Tuning a minibinder against a bacterial SMI1/KNR4 family protein

An aspartate sits on a surface loop of this bacterial SMI1/KNR4 family protein, between a tryptophan and a pair of serines. It belongs to a strongly acidic site that also offers aromatic rings to pack against. Our binder is a 63-residue miniprotein. Every complex here is a computer model, and every binding outcome is a prediction, not a measurement.

Target sequence: MIGRMARANLILEESDYVEWYSELGPLFAGIPRLREYYYLLSDLELNRYPDTLRKGEDPILISGEELSTTLEQIEVQFIWGVLSAFERIPTSLPVEAPYAEGNTAFWEGQPTPQAQGASFEIVCWDSSLTLFIGVDQWLASWLRKLYPDIRDLRNGG

Starting binder: EIRLYIPPEGSSNPDIVYLAIISRDGVLVYLRTPKGARLLYDVDSIDDLPEHIRRHVEEALRQ

Folding the sequences together gives this model.
């Protein structure tokens, strides 16, 4: 509840350290521990669809290792999408998959991950910004290192 | 040839836009930022665009 469990909401926009917003290859290359999570990918709109991220098959459950490998091999622009990160593979119970476009809940109050059981979420917003919802202090520290101008999400715009 | 500049939803940054180029030969959509332009889609017609971009292109054409 306190200390180790403190979570941050961050926004990456208007950054000097970003070439293409929500091109997640540089992110996964820069923070290798992201490969240790499992991701539920939902509401995806991409500029191309590799075999591991086939069009129309979202929500997709993929390991961080496989996702990182895909992003190394193929440049993919995430125009829209939500990546919900889990420390362990979700159980066989259905997981409600969040949507990206039009989801004002990511912007209101103090948002938390929307997929039940997710540790954090990455929200790809119309090729123009990236939200990091509910990241722990370790991940927040690495994000600030990789993107020194990343900001706390407040009353986002 | 028709050129449409489509701002991303909710973005206040005027330097990030989609550029749609519609011609007899098809439709190209680029993401344009201060650092350059990246081709996103190269399709035969507007109807072949993904729904989000297609809606924006169609709305811009009604102007």
């Amino acid at each position: 509840m306190i200390g180790r469990m403190a979570r941050a909401n961050l926004i990456l926009e208007e950054s000097d350290y970003v070439e293409w917003y929500s091109e997640l290859g540089p992110l996964f290359a820069g923070i290798p521990r992201l490969r240790e999570y499992y991701y539920l990918l939902s509401d995806l709109e991409l500029n191309r669809y590799p075999d591991t991220l086939r069009k129309g098959e979202d929500p997709i459950l993929i390991s961080g290792e496989e996702l990182s490998t895909t992003l190394e091999q193929i440049e993919v622009q995430f125009i829209w999408g939500v990546l919900s990160a889990f420390e362990r593979i979700p159980t066989s119970l259905p997981v409600e998959a969040p949507y990206a476009e039009g989801n004002t809940a990511f912007w209101e109050g103090q948002p938390t991950p929307q997929a039940q059981g997710a540790s954090f979420e990455i929200v790809c917003w119309d090729s123009s910004l990236t939200l990091f919802i509910g990241v722990d202090q370790w991940l927040a520290s690495w994000l600030r290192k990789l993107y020194p101008d990343i900001r706390d999400l407040r009353n986002g715009g | 040839e028709i050129r449409l500049y489509i701002p991303p939803e909710g973005s206040s940054n005027p330097d990030i836009v989609y550029l749609a180029i519609i011609s007899r030969d098809g439709v190209l959509v680029y993401l344009r930022t201060p650092k350059g332009a990246r081709l996103l889609y190269d399709v035969d017609s507007i109807d072949d665009l993904p729904e989000h971009i297609r809606r924006h292109v169609e709305e811009a054409l009604r102007q």

That aspartate is target D126. Each variant is built on the best design so far, called the reference, and compared with it. Mutations are always in the binder.

Problem: Binder R32, on the third strand, and H56, on the helix, make no steady target contact. Do R32→E and H56→K bring stronger predicted binding?

Solution: Yes, predicted binding strengthens, and both mutations are carried forward. K56 forms a salt bridge with target D126, while E32 stays out of contact. A lysine reaching an acidic patch is the likely explanation, though neither mutation is tested alone.

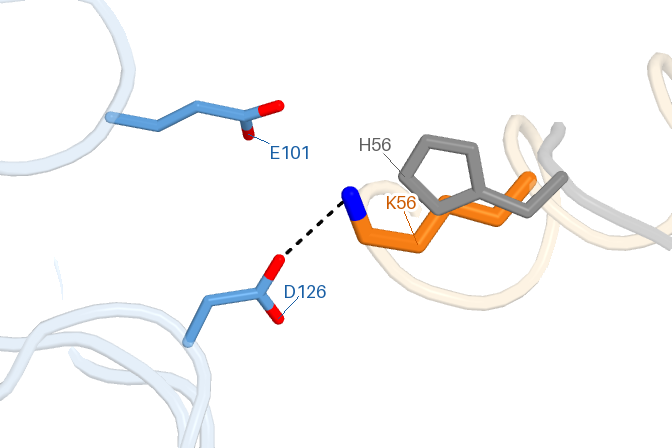
H56→K near target E101 and D126, with the old side chain gray, the new one orange and target residues blue. These views use one predicted model apiece and draw its polar contacts as dashes; only those that persist from model to model count as bonds in the text.

Problem: Binder P50, in the loop before the helix, packs against target E45. How does P50→I fare against the reference?

Solution: It fares far worse in the prediction and is dropped. The model finds no convincing placement for the binder, so there are no new contacts to read. A bulky, branched side chain may not suit this loop.

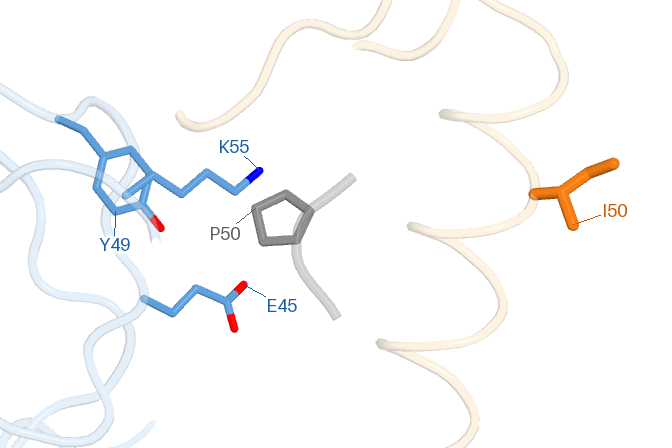
P50→I laid onto the earlier pose, with target E45, Y49 and K55.

Problem: Binder K35, in a loop, hydrogen-bonds to the backbone of target V18 and lies against E19. R38, on the fourth strand, touches target W20 and hydrogen-bonds to Q77. Should we expect K35→L with R38→F to boost binding?

Solution: No, expect a steep decline, with no reliable pose. Neither replacement can hydrogen-bond through its side chain, and both put hydrophobic groups near acidic surface. Either could be responsible, and both are discarded.

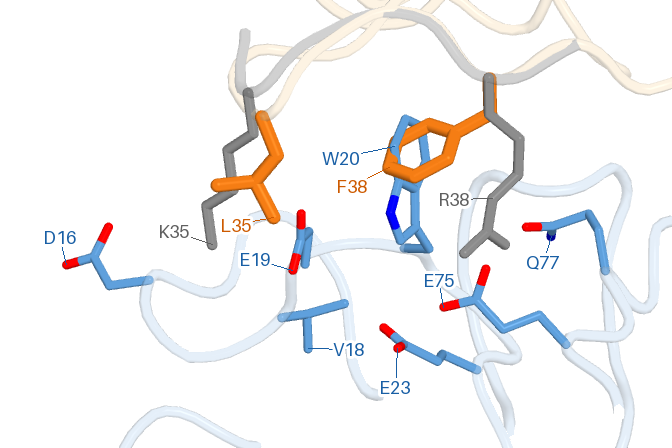
R38→F and K35→L laid onto the earlier pose, with target D16, V18, E19, W20, E23, E75 and Q77.

Problem: Binder E9, in a loop, rests on target W80, close to the like charges of E101 and D126. Its backbone hydrogen-bonds to target W125 and D126. Does E9→A lose predicted affinity?

Solution: No, predicted affinity is preserved, and the reference stands. A9 keeps the backbone bonds and packs against target W80 and D126. Removing the like charge brings no gain, which suggests that the backbone matters more here than the side chain.

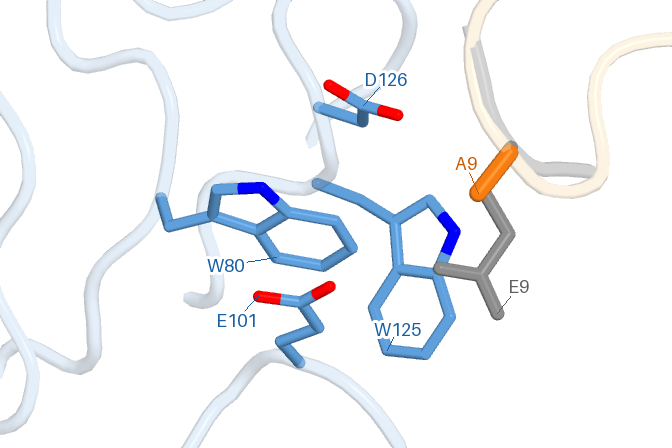
E9→A with target W80, E101, W125 and D126.

Problem: On the binder's fourth strand, L39 only grazes target N47, while L40 packs against N47, Q77 and I79. With L39→A and L40→Y, would the modelled complex be more or less stable?

Solution: About equally stable, so neither is kept. Y40 retains the leucine's contacts and adds hydrogen bonds to target S22 and S127, while A39 still grazes N47. Binder K35 and R38 lose their bonds to target V18 and Q77, perhaps cancelling the gain.

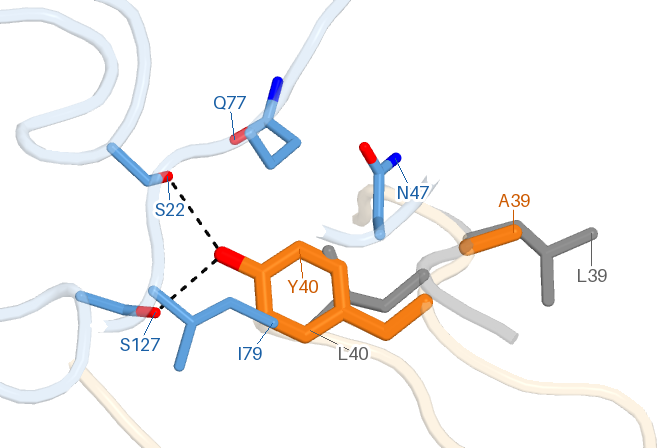
L40→Y and L39→A with target S22, N47, Q77, I79 and S127.

Problem: Binder H52, early in the helix, lies against target E45, W80 and E101 and hydrogen-bonds to E101. Does H52→S strengthen predicted binding?

Solution: Yes, stronger binding is predicted, and this becomes the reference. S52 hydrogen-bonds to target W80 and E101, and its backbone bonds to E45, although binder Y41 loses contacts with target E45 and I79. A small hydroxyl probably fits among these polar groups better than a ring does.

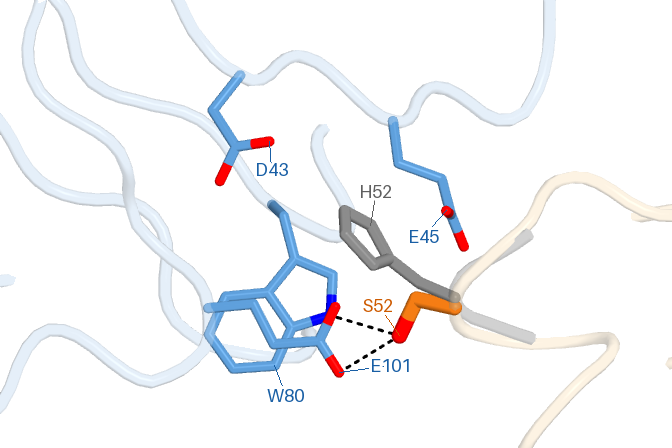
H52→S with target D43, E45, W80 and E101.

Problem: Binder T33, on the third strand, touches target W20, and L40 packs against target N47 and Q77. How does the variant with T33→V and L40→K fare?

Solution: Far worse in the model, and it is set aside. Neither new residue holds a steady contact, and binder K35 lets go of target V18. Lysine may be a poor substitute for leucine against this uncharged patch, but the valine could share the blame.

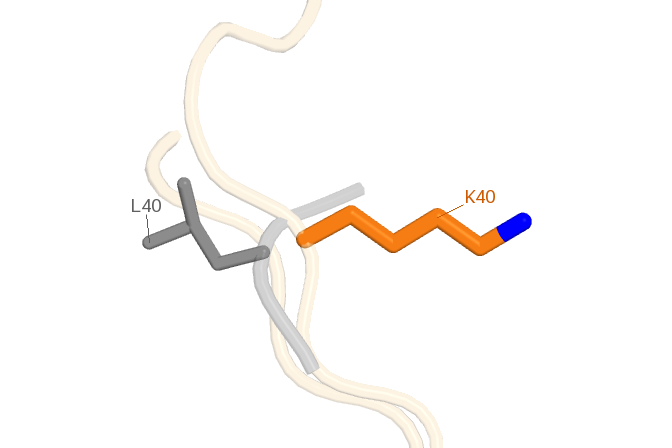
L40→K with the old binder laid onto the new pose and no target residues drawn.

Problem: Binder Y18, on the second strand, packs against and hydrogen-bonds to target D126 and S127. P50 still touches target E45. Should we expect Y18→H with P50→M to boost binding?

Solution: No, expect a sharp drop, and the reference is unchanged. The model cannot settle on a pose. Histidine probably lacks the reach of the tyrosine hydroxyl, but a large residue at position 50 has already fared badly alone, so the cause is ambiguous.

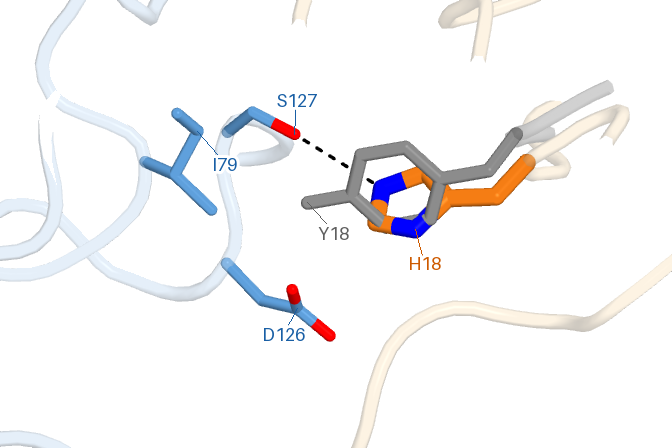
Y18→H with target I79, D126 and S127.

Problem: Binder L31, on the third strand, packs against target W20 and S127. Does L31→Y lose predicted affinity?

Solution: No, predicted affinity holds level, and leucine stays. Y31 keeps those contacts, reaches target Q77 and hydrogen-bonds to the S127 backbone. Meanwhile, binder E9 trades its backbone bond to target W125 for one to S128, and binder P8 and I16 lose some packing. The ring seems to rearrange the interface without improving it.

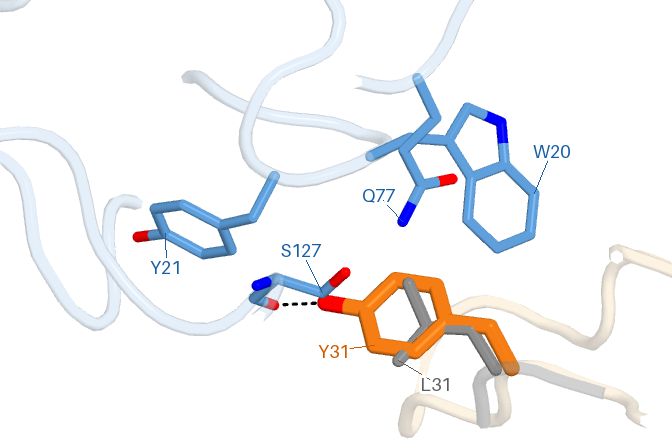
L31→Y with target W20, Y21, Q77 and S127.

Problem: Binder E9 lies against target W80 and D126, and its loop neighbor G10 has no steady contact. Would E9→L with G10→M make the modelled complex more or less stable?

Solution: More stable, and both are carried forward. L9 keeps the backbone bonds and packs against target W80 and W125, while M10 also settles on W125. Covering tryptophan rings with hydrophobic side chains likely helps. Charge removal is probably not the whole story, since alanine at position 9 made no difference.

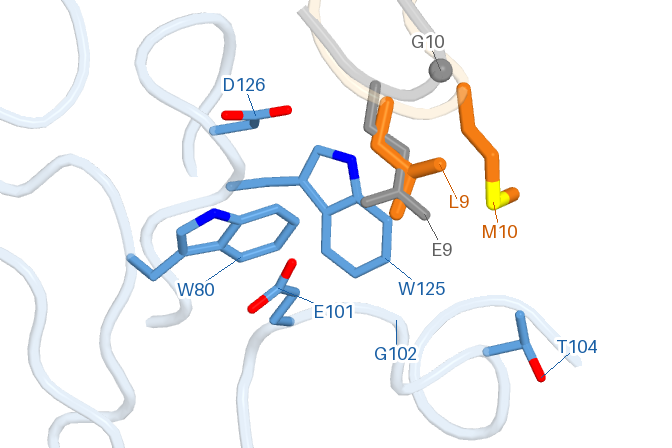
E9→L and G10→M with target W80, E101, G102, T104, W125 and D126.

Problem: In the current reference, binder R38 touches target W20, forms salt bridges with E23 and E75 and hydrogen-bonds to Q77. P50 rests on target E45. Do R38→T and P50→G bring stronger predicted binding?

Solution: Yes, predicted binding improves, and both join the reference. T38 keeps only the W20 contact, and G50 hardly reaches E45. On the helix, S52 gains a hydrogen bond to target E45 while losing the one to E101, and I53 now packs against target I79. Glycine may let the helix settle differently, but the credit cannot be divided, and the contacts do not explain why the salt bridges are dispensable.

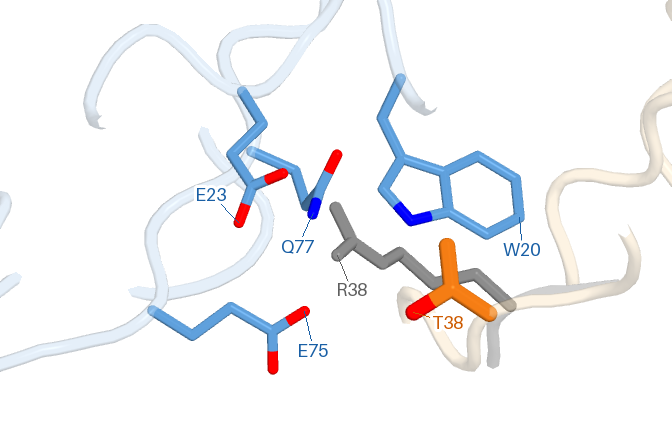
R38→T with target W20, E23, E75 and Q77.

Problem: Binder I53, on the helix, packs against target I79, and its backbone hydrogen-bonds to target E45. How does I53→Y fare?

Solution: Much worse by prediction, so isoleucine stays. Y53 still touches I79, but the backbone bond is gone. Binder Y41 also leaves target L46 and N47 and bonds to E45 instead. The larger ring probably crowds this spot and displaces its neighbors.

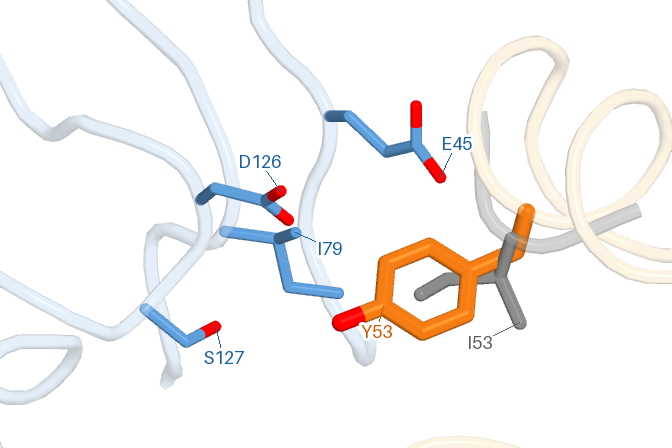
I53→Y with target E45, I79, D126 and S127.

Problem: Binder L9 packs against target W80 and W125, with backbone bonds to W125 and D126. Should we expect L9→H to boost binding?

Solution: No, expect little change, and L9 remains. H9 makes the same contacts. Position 9 again looks tolerant, which hints that M10 contributes to the earlier gain, though it is never tested alone.

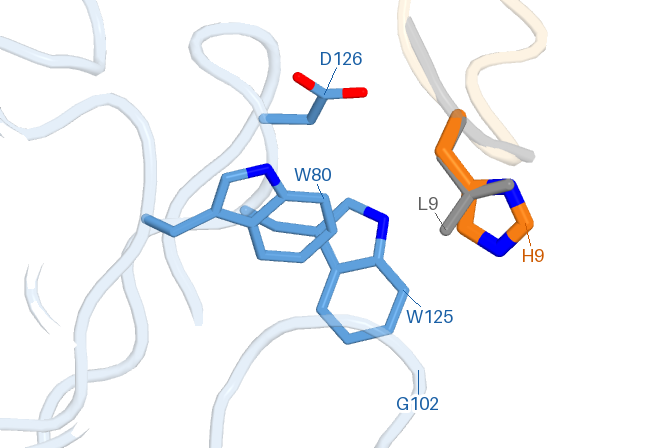
L9→H with target W80, G102, W125 and D126.

Problem: Binder S52 now hydrogen-bonds to target E45 and W80. Does S52→H, which restores the starting residue, lose predicted affinity?

Solution: Yes, a great deal of predicted affinity is lost, and serine stays. H52 keeps the backbone bond to E45, packs against E45, W80 and E101 and hydrogen-bonds to E101. However, the serine's side-chain bonds to E45 and W80 disappear. Both directions of this swap suggest that a small, well-placed hydroxyl is worth more here than broader contact.

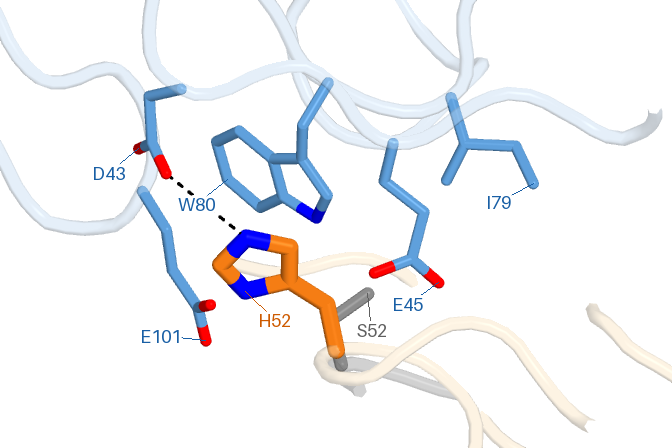
S52→H with target D43, E45, I79, W80 and E101.

Problem: Binder P8, in a loop, packs against target D126 and S128, and R55, on the helix, forms a salt bridge with target E101. Would P8→K with R55→L make the modelled complex more or less stable?

Solution: Less stable, so neither is adopted. K8 hydrogen-bonds to target S128 and the D126 backbone, but L55 makes no steady contact. Binder L9 also loses its backbone bonds and its packing on target W80. The missing salt bridge, a loop loosened without proline, or both could explain the decline.

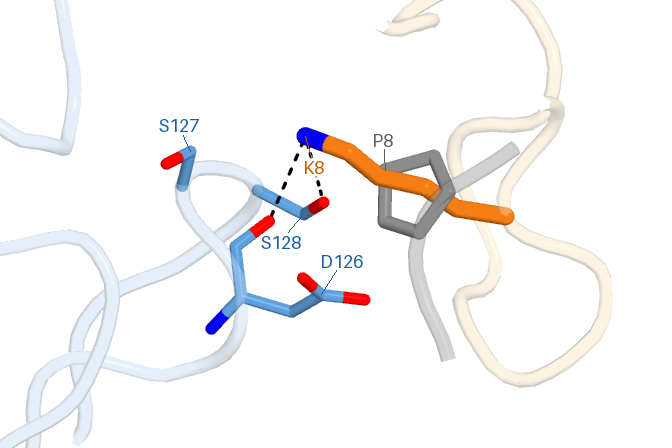
P8→K with target D126, S127 and S128.

Problem: Binder P8 rests on target D126 and S128, and I53 on target I79. Do P8→R and I53→V bring stronger predicted binding?

Solution: No, predicted binding weakens, and the reference stands. R8 hydrogen-bonds to the D126 backbone but leaves S128, while V53 keeps the isoleucine's contacts. Farther away, binder K35 loses its hold on target D16, V18 and E19. Both variants that replace P8 decline, suggesting that proline helps, though each carries a second mutation.

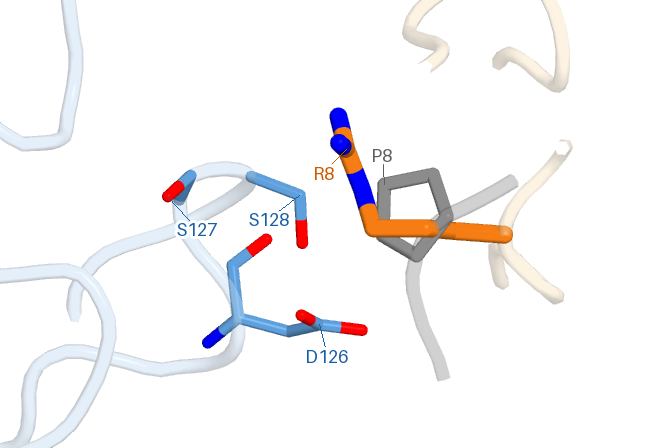
P8→R with target D126, S127 and S128.

The best design overall carries E9→L, G10→M, R32→E, R38→T, P50→G, H52→S and H56→K. It is predicted to bind far better than the starting design, with a confidently modelled interface.

Final binder: EIRLYIPPLMSSNPDIVYLAIISRDGVLVYLETPKGATLLYDVDSIDDLGESIRRKVEEALRQ

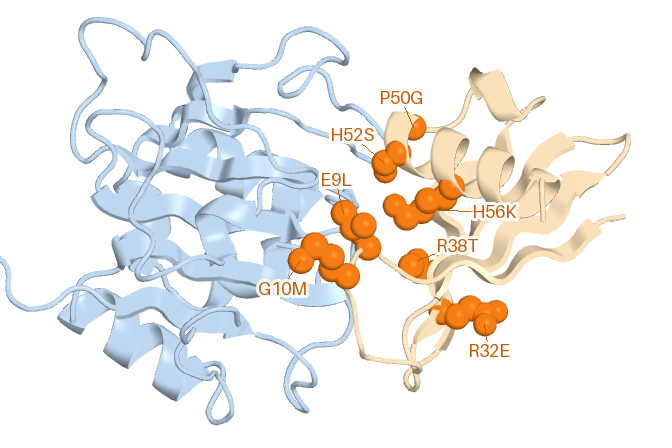
The final complex, with the target pale blue, the binder pale orange and side chains that differ from the start as orange spheres.

So what does this target want? Around target W125 to S128, the predictions favor a binder loop that offers backbone hydrogen bonds at position 9, probably with proline before it and methionine after it. The side chain at 9 has some freedom. Binder Y18 bonds to target D126 and S127 in the best design, L31 and T38 cover target W20, and K35 holds the backbone of target D16 and V18. Position 40 accepts leucine or tyrosine against target N47, Q77 and I79, with Y41 alongside.

On the binder's helix, the clearest predicted preference is a small hydroxyl at 52, next to target E45 and W80. The favored design adds a compact hydrophobic residue at 53 for target I79, positive charges at 55 and 56 for target E101 and D126, and glycine just before the helix.

The predictions argue against isoleucine at 50, histidine at 52 and tyrosine at 53. On the weaker evidence of paired mutations, they also discourage lysine at 40, replacing P8 or Y18, and making 35 and 38 hydrophobic together. Extra hydrogen bonds and salt bridges do not guarantee a predicted gain, so check what each mutation does to the contacts around it.